Side-chain swaps in an antibody Fv modelled against ribosomal protein uS8

The target was small ribosomal subunit protein uS8 from the Parcubacteria group: MYGDMLARIRNGLMRKLTRVKVPYSAADLAILEALVKYGYITQVVRKGRGVKRIIDIELKYGEDGAPAVTMIKLISKPSRRVYAGYRDIKRSRQGYGRYILSTPQGIKSDSEVRREKIGGEMLFEIW

The starting binder was an antibody Fv: VH: QITLKESGPTLVKPTQTLTLTCTFSGFSLSTPIVKVSWIRQPPGKALEWLASIYSKDKKSYNPSLKSRLTVTKDTSKNQVVLTMTNMDPVDTATYYCARNFNNFFAYWGQGTLVTVSS VL: DIQMTQSPSSLSTSVGDRVTITCRASQDIHLNLAWYQQKPGKAPKLLIYDASKLRSGVASRFSGSGSGTDFTFTISSLQPEDVATYFCQQGLSRPSTFGQGTKLEIK

In silico complex, binder last:
């Protein structure tokens, strides 16, 4: 589940690691590619075959060594899925953060879904 | 103050092996997130990334040059060493070492010109 | 490999003028672009990272914008000390690749 993947990223950043590895998942890869696009992580690389497949994640830090990701807050849970229309999504932390959504068009941020006028499931907030 | 300095020969004959050393001060290579890269610039041409190293098991090389390159790290000496085999006149360039900032290069040495000729 | 193409190759303008340099990546690199200044005989100096973020200690007249494949570097008001070659670099895909540079001079 993407919650475990996000926890590995957060833990890796706390430990000041350069890279972390997670089991391959197409859903997780889609989220990670969005995080590269938005500048929260540096790069992802798929490695291995079959059940040994992994995603190798290069973590990102600012000039002062501080993590590029300050916090991740899960929104949807297995017991309660949270959906939003494009009109209902407010700015994350007055523009400093992003909401990450699963949409019919793939993984999108709050700004993208607003611009494209599509809704989706709110997965997490990241800043 | 973070500084890097390249050292090694300035003249190399064709087919010889080049060994360049990058010496650091102002930080320790034992710091877990420090990544160091080698980049060269032929006279009047664009920069070309050669290799990066984070640890013994975490290295990367430019694919077009990978068979000729080896990068190693000596934390006790605060040094990174680049070895490039089978030098050719087209390899004449200024060679830089740099400390990475993510996938960008924030701190650079002064560079050393290596000329490859008979 | 991702090719980085800069325009123009050289530029000569007056002190106080606005300078614009563009960089195009052969593939989508999102925000993974940096701009460097290199003076003759010196190592490059990182000015802009992540397409638009100004490095600490770099003058505010320098800025960057863009995402995806098209990027712009701007000097809002050219100063005499800005005479140099400027180039972009993508940091998304190995090998990391650099533009060929734009030589900036003052008339």
């Amino acid at each position: 589940m993407y919650g475990d993947m996000l926890a590995r990223i957060r833990n890796g950043l706390m430990r000041k690691l350069t890279r972390v590895k997670v089991p391959y998942s197409a859903a997780d890869l889609a989220i990670l590619e969005a995080l590269v696009k938005y500048g929260y992580i540096t790069q992802v690389v798929r490695k291995g075959r079959g059940v040994k497949r992994i995603i190798d994640i290069e973590l990102k830090y600012g000039e002062d060594g501080a993590p590029a990701v300050t916090m991740i807050k899960l929104i949807s849970k297995p017991s309660r899925r949270v959906y939003a229309g494009y009109r209902d999504i407010k700015r994350s932390r007055q523009g400093y953060g992003r909401y990450i959504l699963s949409t019919p068009q793939g993984i999108k941020s709050d700004s993208e879904v607003r611009r494209e006028k599509i809704g989706g499931e709110m997965l997490f907030e990241i800043w | 103050q973070i500084t890097l300095k390249e050292s090694g020969p300035t003249l190399v004959k064709p087919t010889q092996t080049l060994t360049l050393t990058c010496t650091f001060s102002g930080f320790s290579l034992s710091t877990p997130i420090v990544k160091v890269s080698w980049i060269r610039q032929p006279p009047g041409k664009a920069l070309e990334w050669l290799a990066s190293i984070y640890s013994k098991d975490k290295k990367s090389y430019n694919p077009s040059l990978k068979s000729r390159l080896t990068v190693t790290k000596d934390t006790s000496k605060n040094q990174v060493v680049l070895t490039m085999t089978n030098m050719d006149p087209v390899d004449t360039a200024t060679y830089y070492c740099a400390r990475n900032f993510n996938n960008f290069f924030a701190y650079w040495g002064q560079g050393t010109l290596v000329t490859v000729s008979s | 490999d991702i090719q980085m193409t800069q325009s123009p190759s050289s530029l000569s303008t007056s002190v106080g003028d606005r300078v614009t340099i563009t960089c195009r990546a052969s593939q989508d690199i999102h925000l993974n672009l940096a701009w460097y200044q290199q003076k003759p005989g010196k190592a490059p100096k990182l000015l802009i990272y992540d397409a638009s973020k100004l490095r600490s200690g770099v003058a505010s007249r320098f800025s960057g914008s863009g995402s995806g494949t098209d990027f712009t570097f701007t000097i809002s008001s050219l100063q005499p000390e800005d005479v140099a070659t400027y180039f972009c670099q993508q940091g998304l895909s190995r090998p990391s690749t650099f533009g060929q540079g734009t030589k900036l001079e003052i008339k």

Binder residues are marked VH or VL and numbered sequentially along each chain. All structures and outcomes here were computed, so each verdict reflects a predicted interface and not a measured affinity.

The site on the target took in helical Lys37, the strand residues Arg19, Thr42, Gln43 and Glu58, and loops running from Lys16 to Thr18 and from Leu59 to Gly65. In the starting model, VH Phe101, Asn102 and Asn103 of CDR-H3 lay against target Thr42 and the stretch from Lys60 to Glu63. Salt bridges joined VH Lys35 and VL Arg94 to target Glu58, VL Asp50 to target Lys60, and VL Arg55 to target Glu63. Each mutant was compared with the parent sequence, meaning the best design up to that point.

1. Carrying VH K58E, the modelled complex appeared more stable than with the parent sequence. In CDR-H2, Lys58 had held its positive charge near target Lys21. Glutamate removed that pairing and formed a salt bridge with target Lys47, though it sat near the like charge of target Asp56. Elsewhere, VH Ile33 came away from target Lys16, and VL Arg94 lost its salt bridge with target Glu58. Trading repulsion from a lysine for attraction to another probably outweighed these costs. The swap was kept.

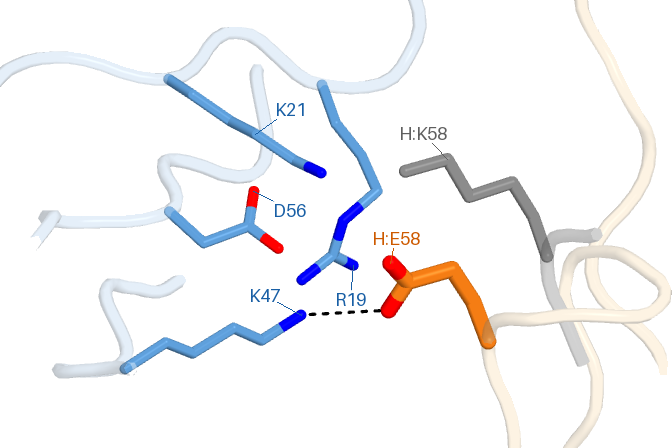
VH K58E with target Arg19, Lys21, Lys47 and Asp56, showing the old side chain in gray, the new one in orange and the target residues in blue. Dashes in these pictures mark polar contacts in a single prediction; some don't hold up in repeat predictions, and the text doesn't count them.

2. The VH F101L swap seemed to help predicted binding. Leucine rested against target Gly62 and Glu63, as phenylalanine had at this CDR-H3 position. The gains lay elsewhere: VL Tyr49 made a hydrogen bond to target Glu63, and VH Glu58 settled against target Arg19. A smaller, nonaromatic side chain may have let the target loop sit more comfortably against the binder. This mutant became the parent sequence.

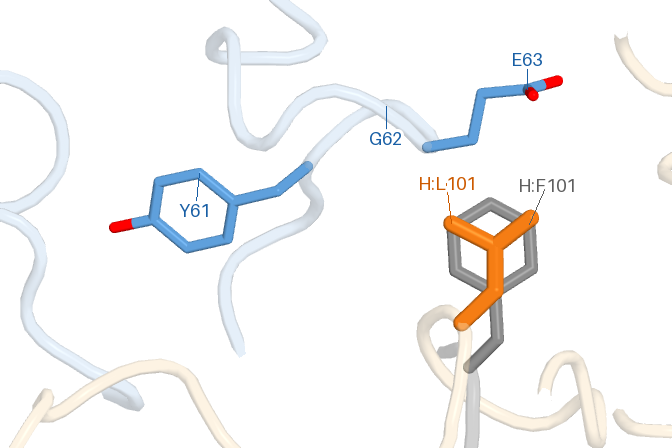
VH F101L beside target Tyr61, Gly62 and Glu63.

3. The VL L31I swap was predicted to be neutral for binding. Leu31 in CDR-L1 had only grazed target Lys37, and isoleucine brushed target Lys37, Tyr38 and Gly39 just as lightly. Moving the branch point of a side chain so loosely engaged presumably altered little. The swap was not kept.

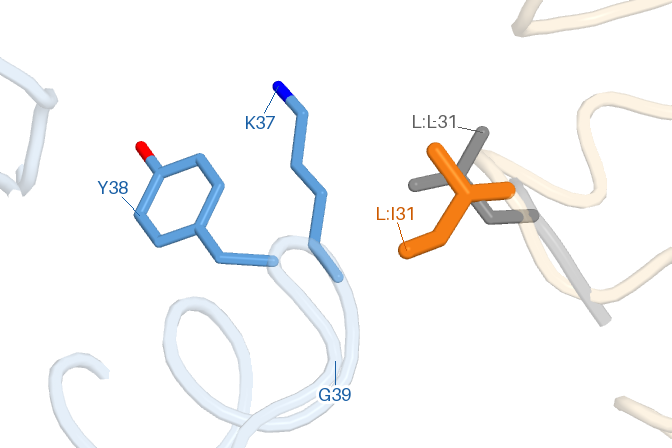
VL L31I beside target Lys37, Tyr38 and Gly39.

4. What VH I33V did to computed binding was leave it about as it was. Ile33 in CDR-H1 had leaned on target Tyr61. Valine, shorter by a carbon, preserved that contact and also met target Lys16. Either branched hydrophobic residue apparently served here, and the parent sequence retained isoleucine.

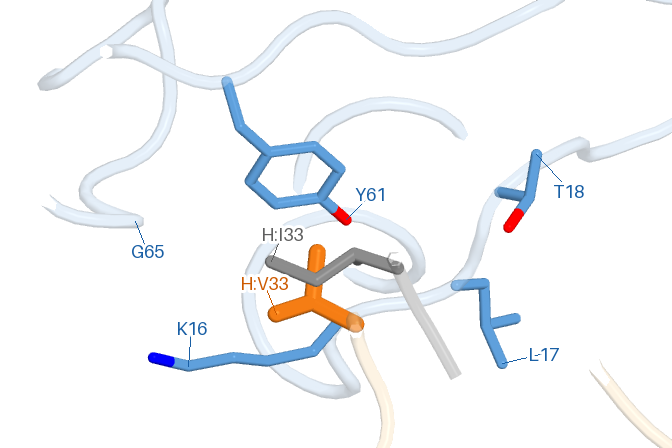
VH I33V among target Lys16, Leu17, Thr18, Tyr61 and Gly65.

5. The modelled interface after VH L101K was plausibly far less stable. Leucine had covered target Gly62 and Glu63, whereas lysine lay against Glu63 alone and formed no salt bridge despite its opposite charge. The hydrogen bonds to target Glu63 from VL Tyr49 and the VL Ser56 backbone also vanished. A charged group is costly to draw out of water, and here it probably unsettled its neighbours without earning anything back. Leucine stayed.

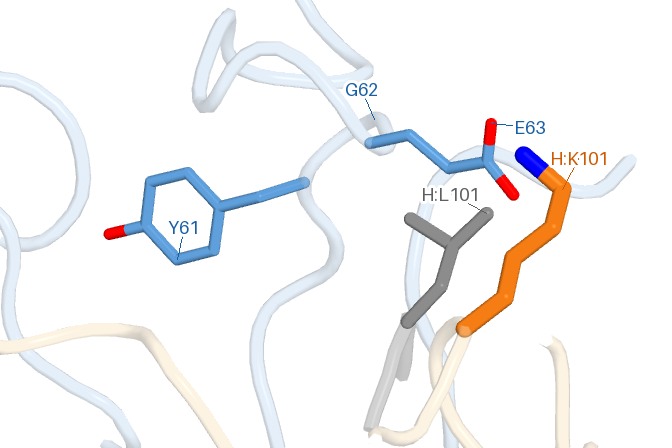
VH L101K with target Tyr61, Gly62 and Glu63.

6. Carrying VH L101Y, the predicted complex appeared much less stable than with the parent sequence. Tyrosine still contacted target Gly62 and Glu63, but the binder shifted on the target. VH Tyr54 no longer rested on target Glu58, and VL Tyr49 lost its hydrogen bond to target Glu63. Together with the phenylalanine result, this suggested that an aromatic ring fitted poorly here, with the hydroxyl perhaps adding to the crowding. The mutant was set aside.

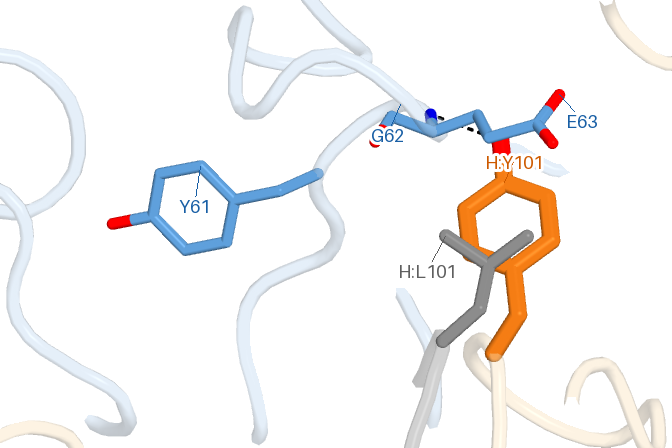
VH L101Y next to target Tyr61, Gly62 and Glu63.

7. The VL Y49H swap seemed to do almost nothing to predicted binding. Framework Tyr49 had been hydrogen-bonded to target Glu63, while histidine found no lasting contact with the target. The bond from the VL Ser56 backbone to that glutamate went too, but VH Tyr107 now pressed against it and supplied a hydrogen bond. The new partner may have compensated for the old ones. The parent sequence was unchanged.

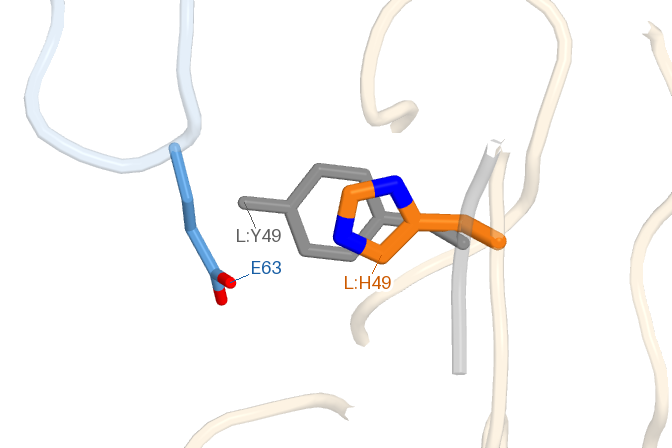
VL Y49H with target Glu63.

8. The VH N103R swap was predicted to help binding greatly. In the parent sequence, Asn103 of CDR-H3 had scarcely reached target Thr42 and Glu58. Arginine lay along target Thr42 and Gln43 and formed a salt bridge with target Glu58. VL His30 also gained contact with target Val36, while VH Tyr54 gave up its packing and hydrogen bond with target Glu58. Arginine probably suited these strands because its long stem could cover their surface while delivering a positive charge to the carboxylate. The swap was carried forward.

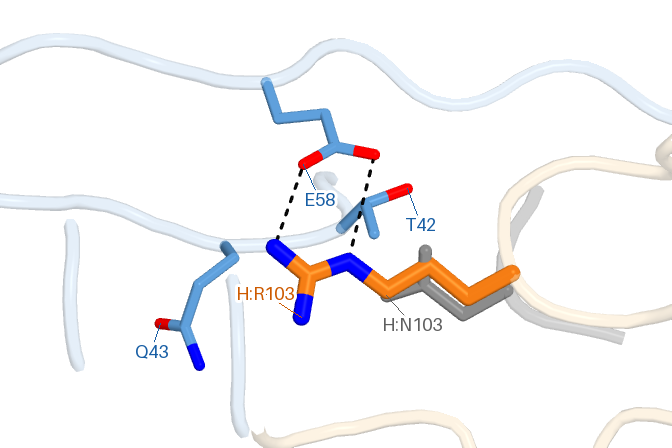
VH N103R beside target Thr42, Gln43 and Glu58.

9. What VL H30Y did to modelled binding was leave it essentially unchanged. Histidine and tyrosine at this CDR-L1 position both sat against target Val36 and Lys37. That helical patch seemed to accept either ring, and the larger one found no further partner. Histidine was retained.

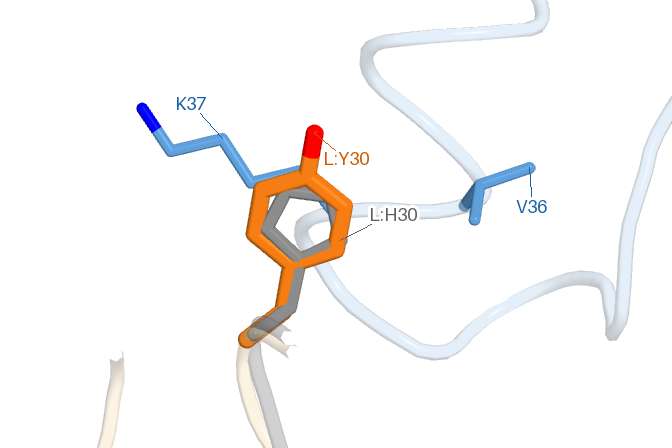
VL H30Y beside target Val36 and Lys37.

10. The computed interface after VL L54Y was plausibly as stable as before. Both side chains at this CDR-L2 position made only glancing contact with target Glu63. VL Arg55 gained a salt bridge to that glutamate as VL Tyr49 lost its hydrogen bond to it, an exchange that may have roughly balanced. The swap was not adopted.

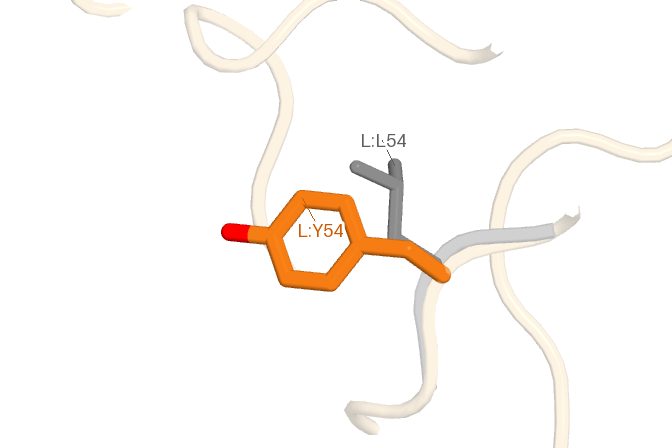
VL L54Y, with no target residue near enough to be drawn.

11. Carrying VH R103H, the modelled complex appeared far less stable than with the parent sequence. Histidine still met target Thr42 but lost the contact with target Gln43 and the salt bridge to target Glu58, and VL His30 left target Val36. VH Tyr54 regained its hold on target Glu58 and VL Arg55 paired with target Glu63, yet these did not make up the difference. Shorter and mostly uncharged, histidine probably lacked both the reach and the attraction of arginine, which stayed in place.

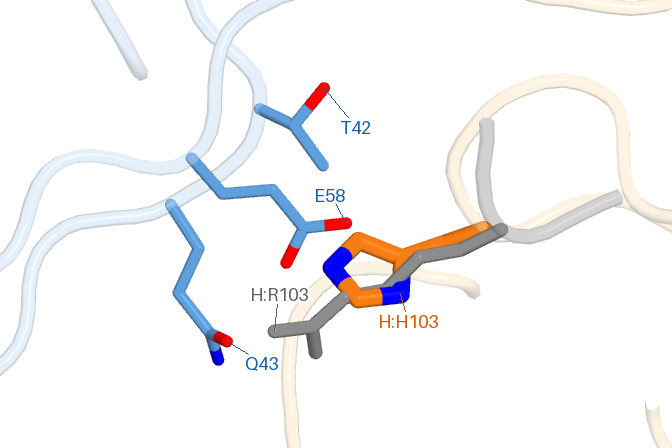
VH R103H with target Thr42, Gln43 and Glu58.

12. The VH N102V swap seemed to hurt predicted binding severely. Asn102 in CDR-H3 had rested against target Lys60 and made a hydrogen bond to the backbone of target Tyr61. The mutant could not be placed reliably on the target, so its contacts were unknown. A valine side chain cannot form hydrogen bonds, which made the loss of that anchor a reasonable but unconfirmed explanation. Asparagine was kept.

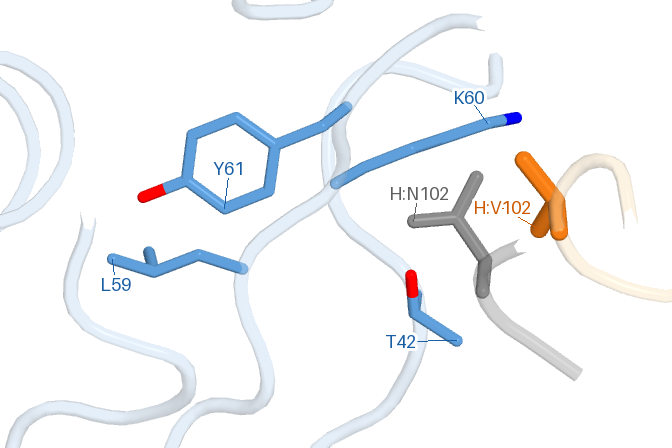
VH N102V with target Thr42, Leu59, Lys60 and Tyr61.

13. The VH R103M swap was predicted to hurt binding badly. Of arginine's partners, methionine kept only target Thr42. VH Glu58 also lost a hydrogen bond to target Thr18, VH Leu101 came off target Gly62, and VL His30 parted from target Val36, although VL Arg94 gained a hydrogen bond to target Gln43. Since methionine is long and flexible but neutral, the result suggested that arginine's charged tip mattered along with its length. The mutant was dropped.

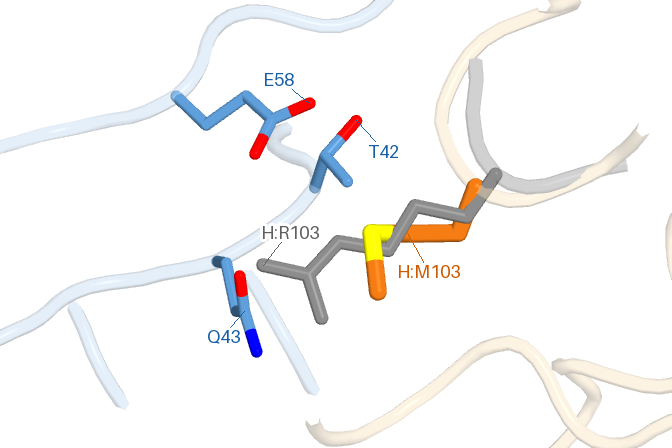
VH R103M next to target Thr42, Gln43 and Glu58.

14. What VH P32E did to predicted binding was weaken it. Pro32 in CDR-H1 had sat against target Lys16. Glutamate made no persistent target contact, even with that lysine, and neighbouring VH Ile33 lost its packing against target Tyr61. The rigid proline ring may have held the loop in a shape that presented both residues to the target. Proline was retained.

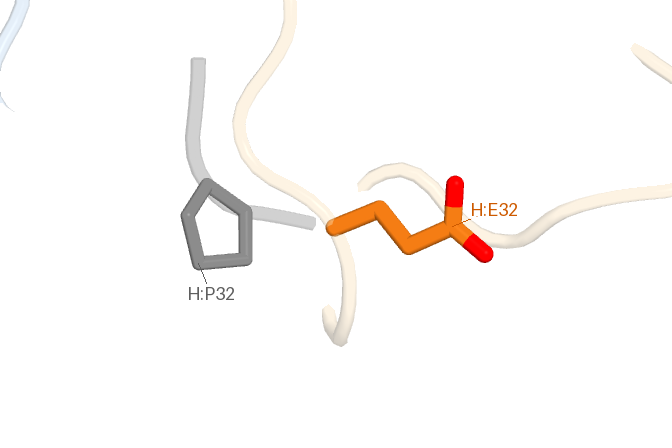
VH P32E, with the old binder laid onto the new pose and no target residue near enough to be drawn.

The best design overall carried VH K58E/F101L/N103R. It ranked far above the start, and its interface was predicted with confidence.

Its sequence was: VH: QITLKESGPTLVKPTQTLTLTCTFSGFSLSTPIVKVSWIRQPPGKALEWLASIYSKDEKSYNPSLKSRLTVTKDTSKNQVVLTMTNMDPVDTATYYCARNLNRFFAYWGQGTLVTVSS VL: DIQMTQSPSSLSTSVGDRVTITCRASQDIHLNLAWYQQKPGKAPKLLIYDASKLRSGVASRFSGSGSGTDFTFTISSLQPEDVATYFCQQGLSRPSTFGQGTKLEIK

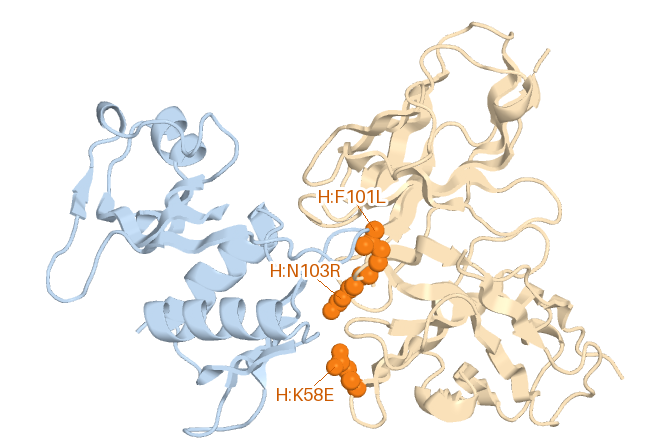
The whole final complex, with the target in pale blue, the binder in pale orange and the side chains that differ from the start as orange spheres.

Against this target, the predictions favored an interface carried by CDR-H3. They preferred a moderately sized aliphatic leucine at VH 101 against target Gly62 and Glu63, an asparagine at VH 102 bonded to the backbone of target Tyr61, and a long, positive arginine at VH 103 spanning target Thr42 and Gln43 and pairing with target Glu58. Around that core, they favored glutamate over lysine at VH 58, near the target's basic residues, and proline over glutamate at VH 32. The swaps tried at VH 33 and at VL 30, 31, 49 and 54 were tolerated without clear gain.

The choices to avoid, by these predictions, were aromatic rings or lysine at VH 101, valine at VH 102, and histidine or methionine at VH 103. An opposite charge nearby on the target was not reason enough to introduce a charged side chain: the new charges that were favored each formed a salt bridge in the model.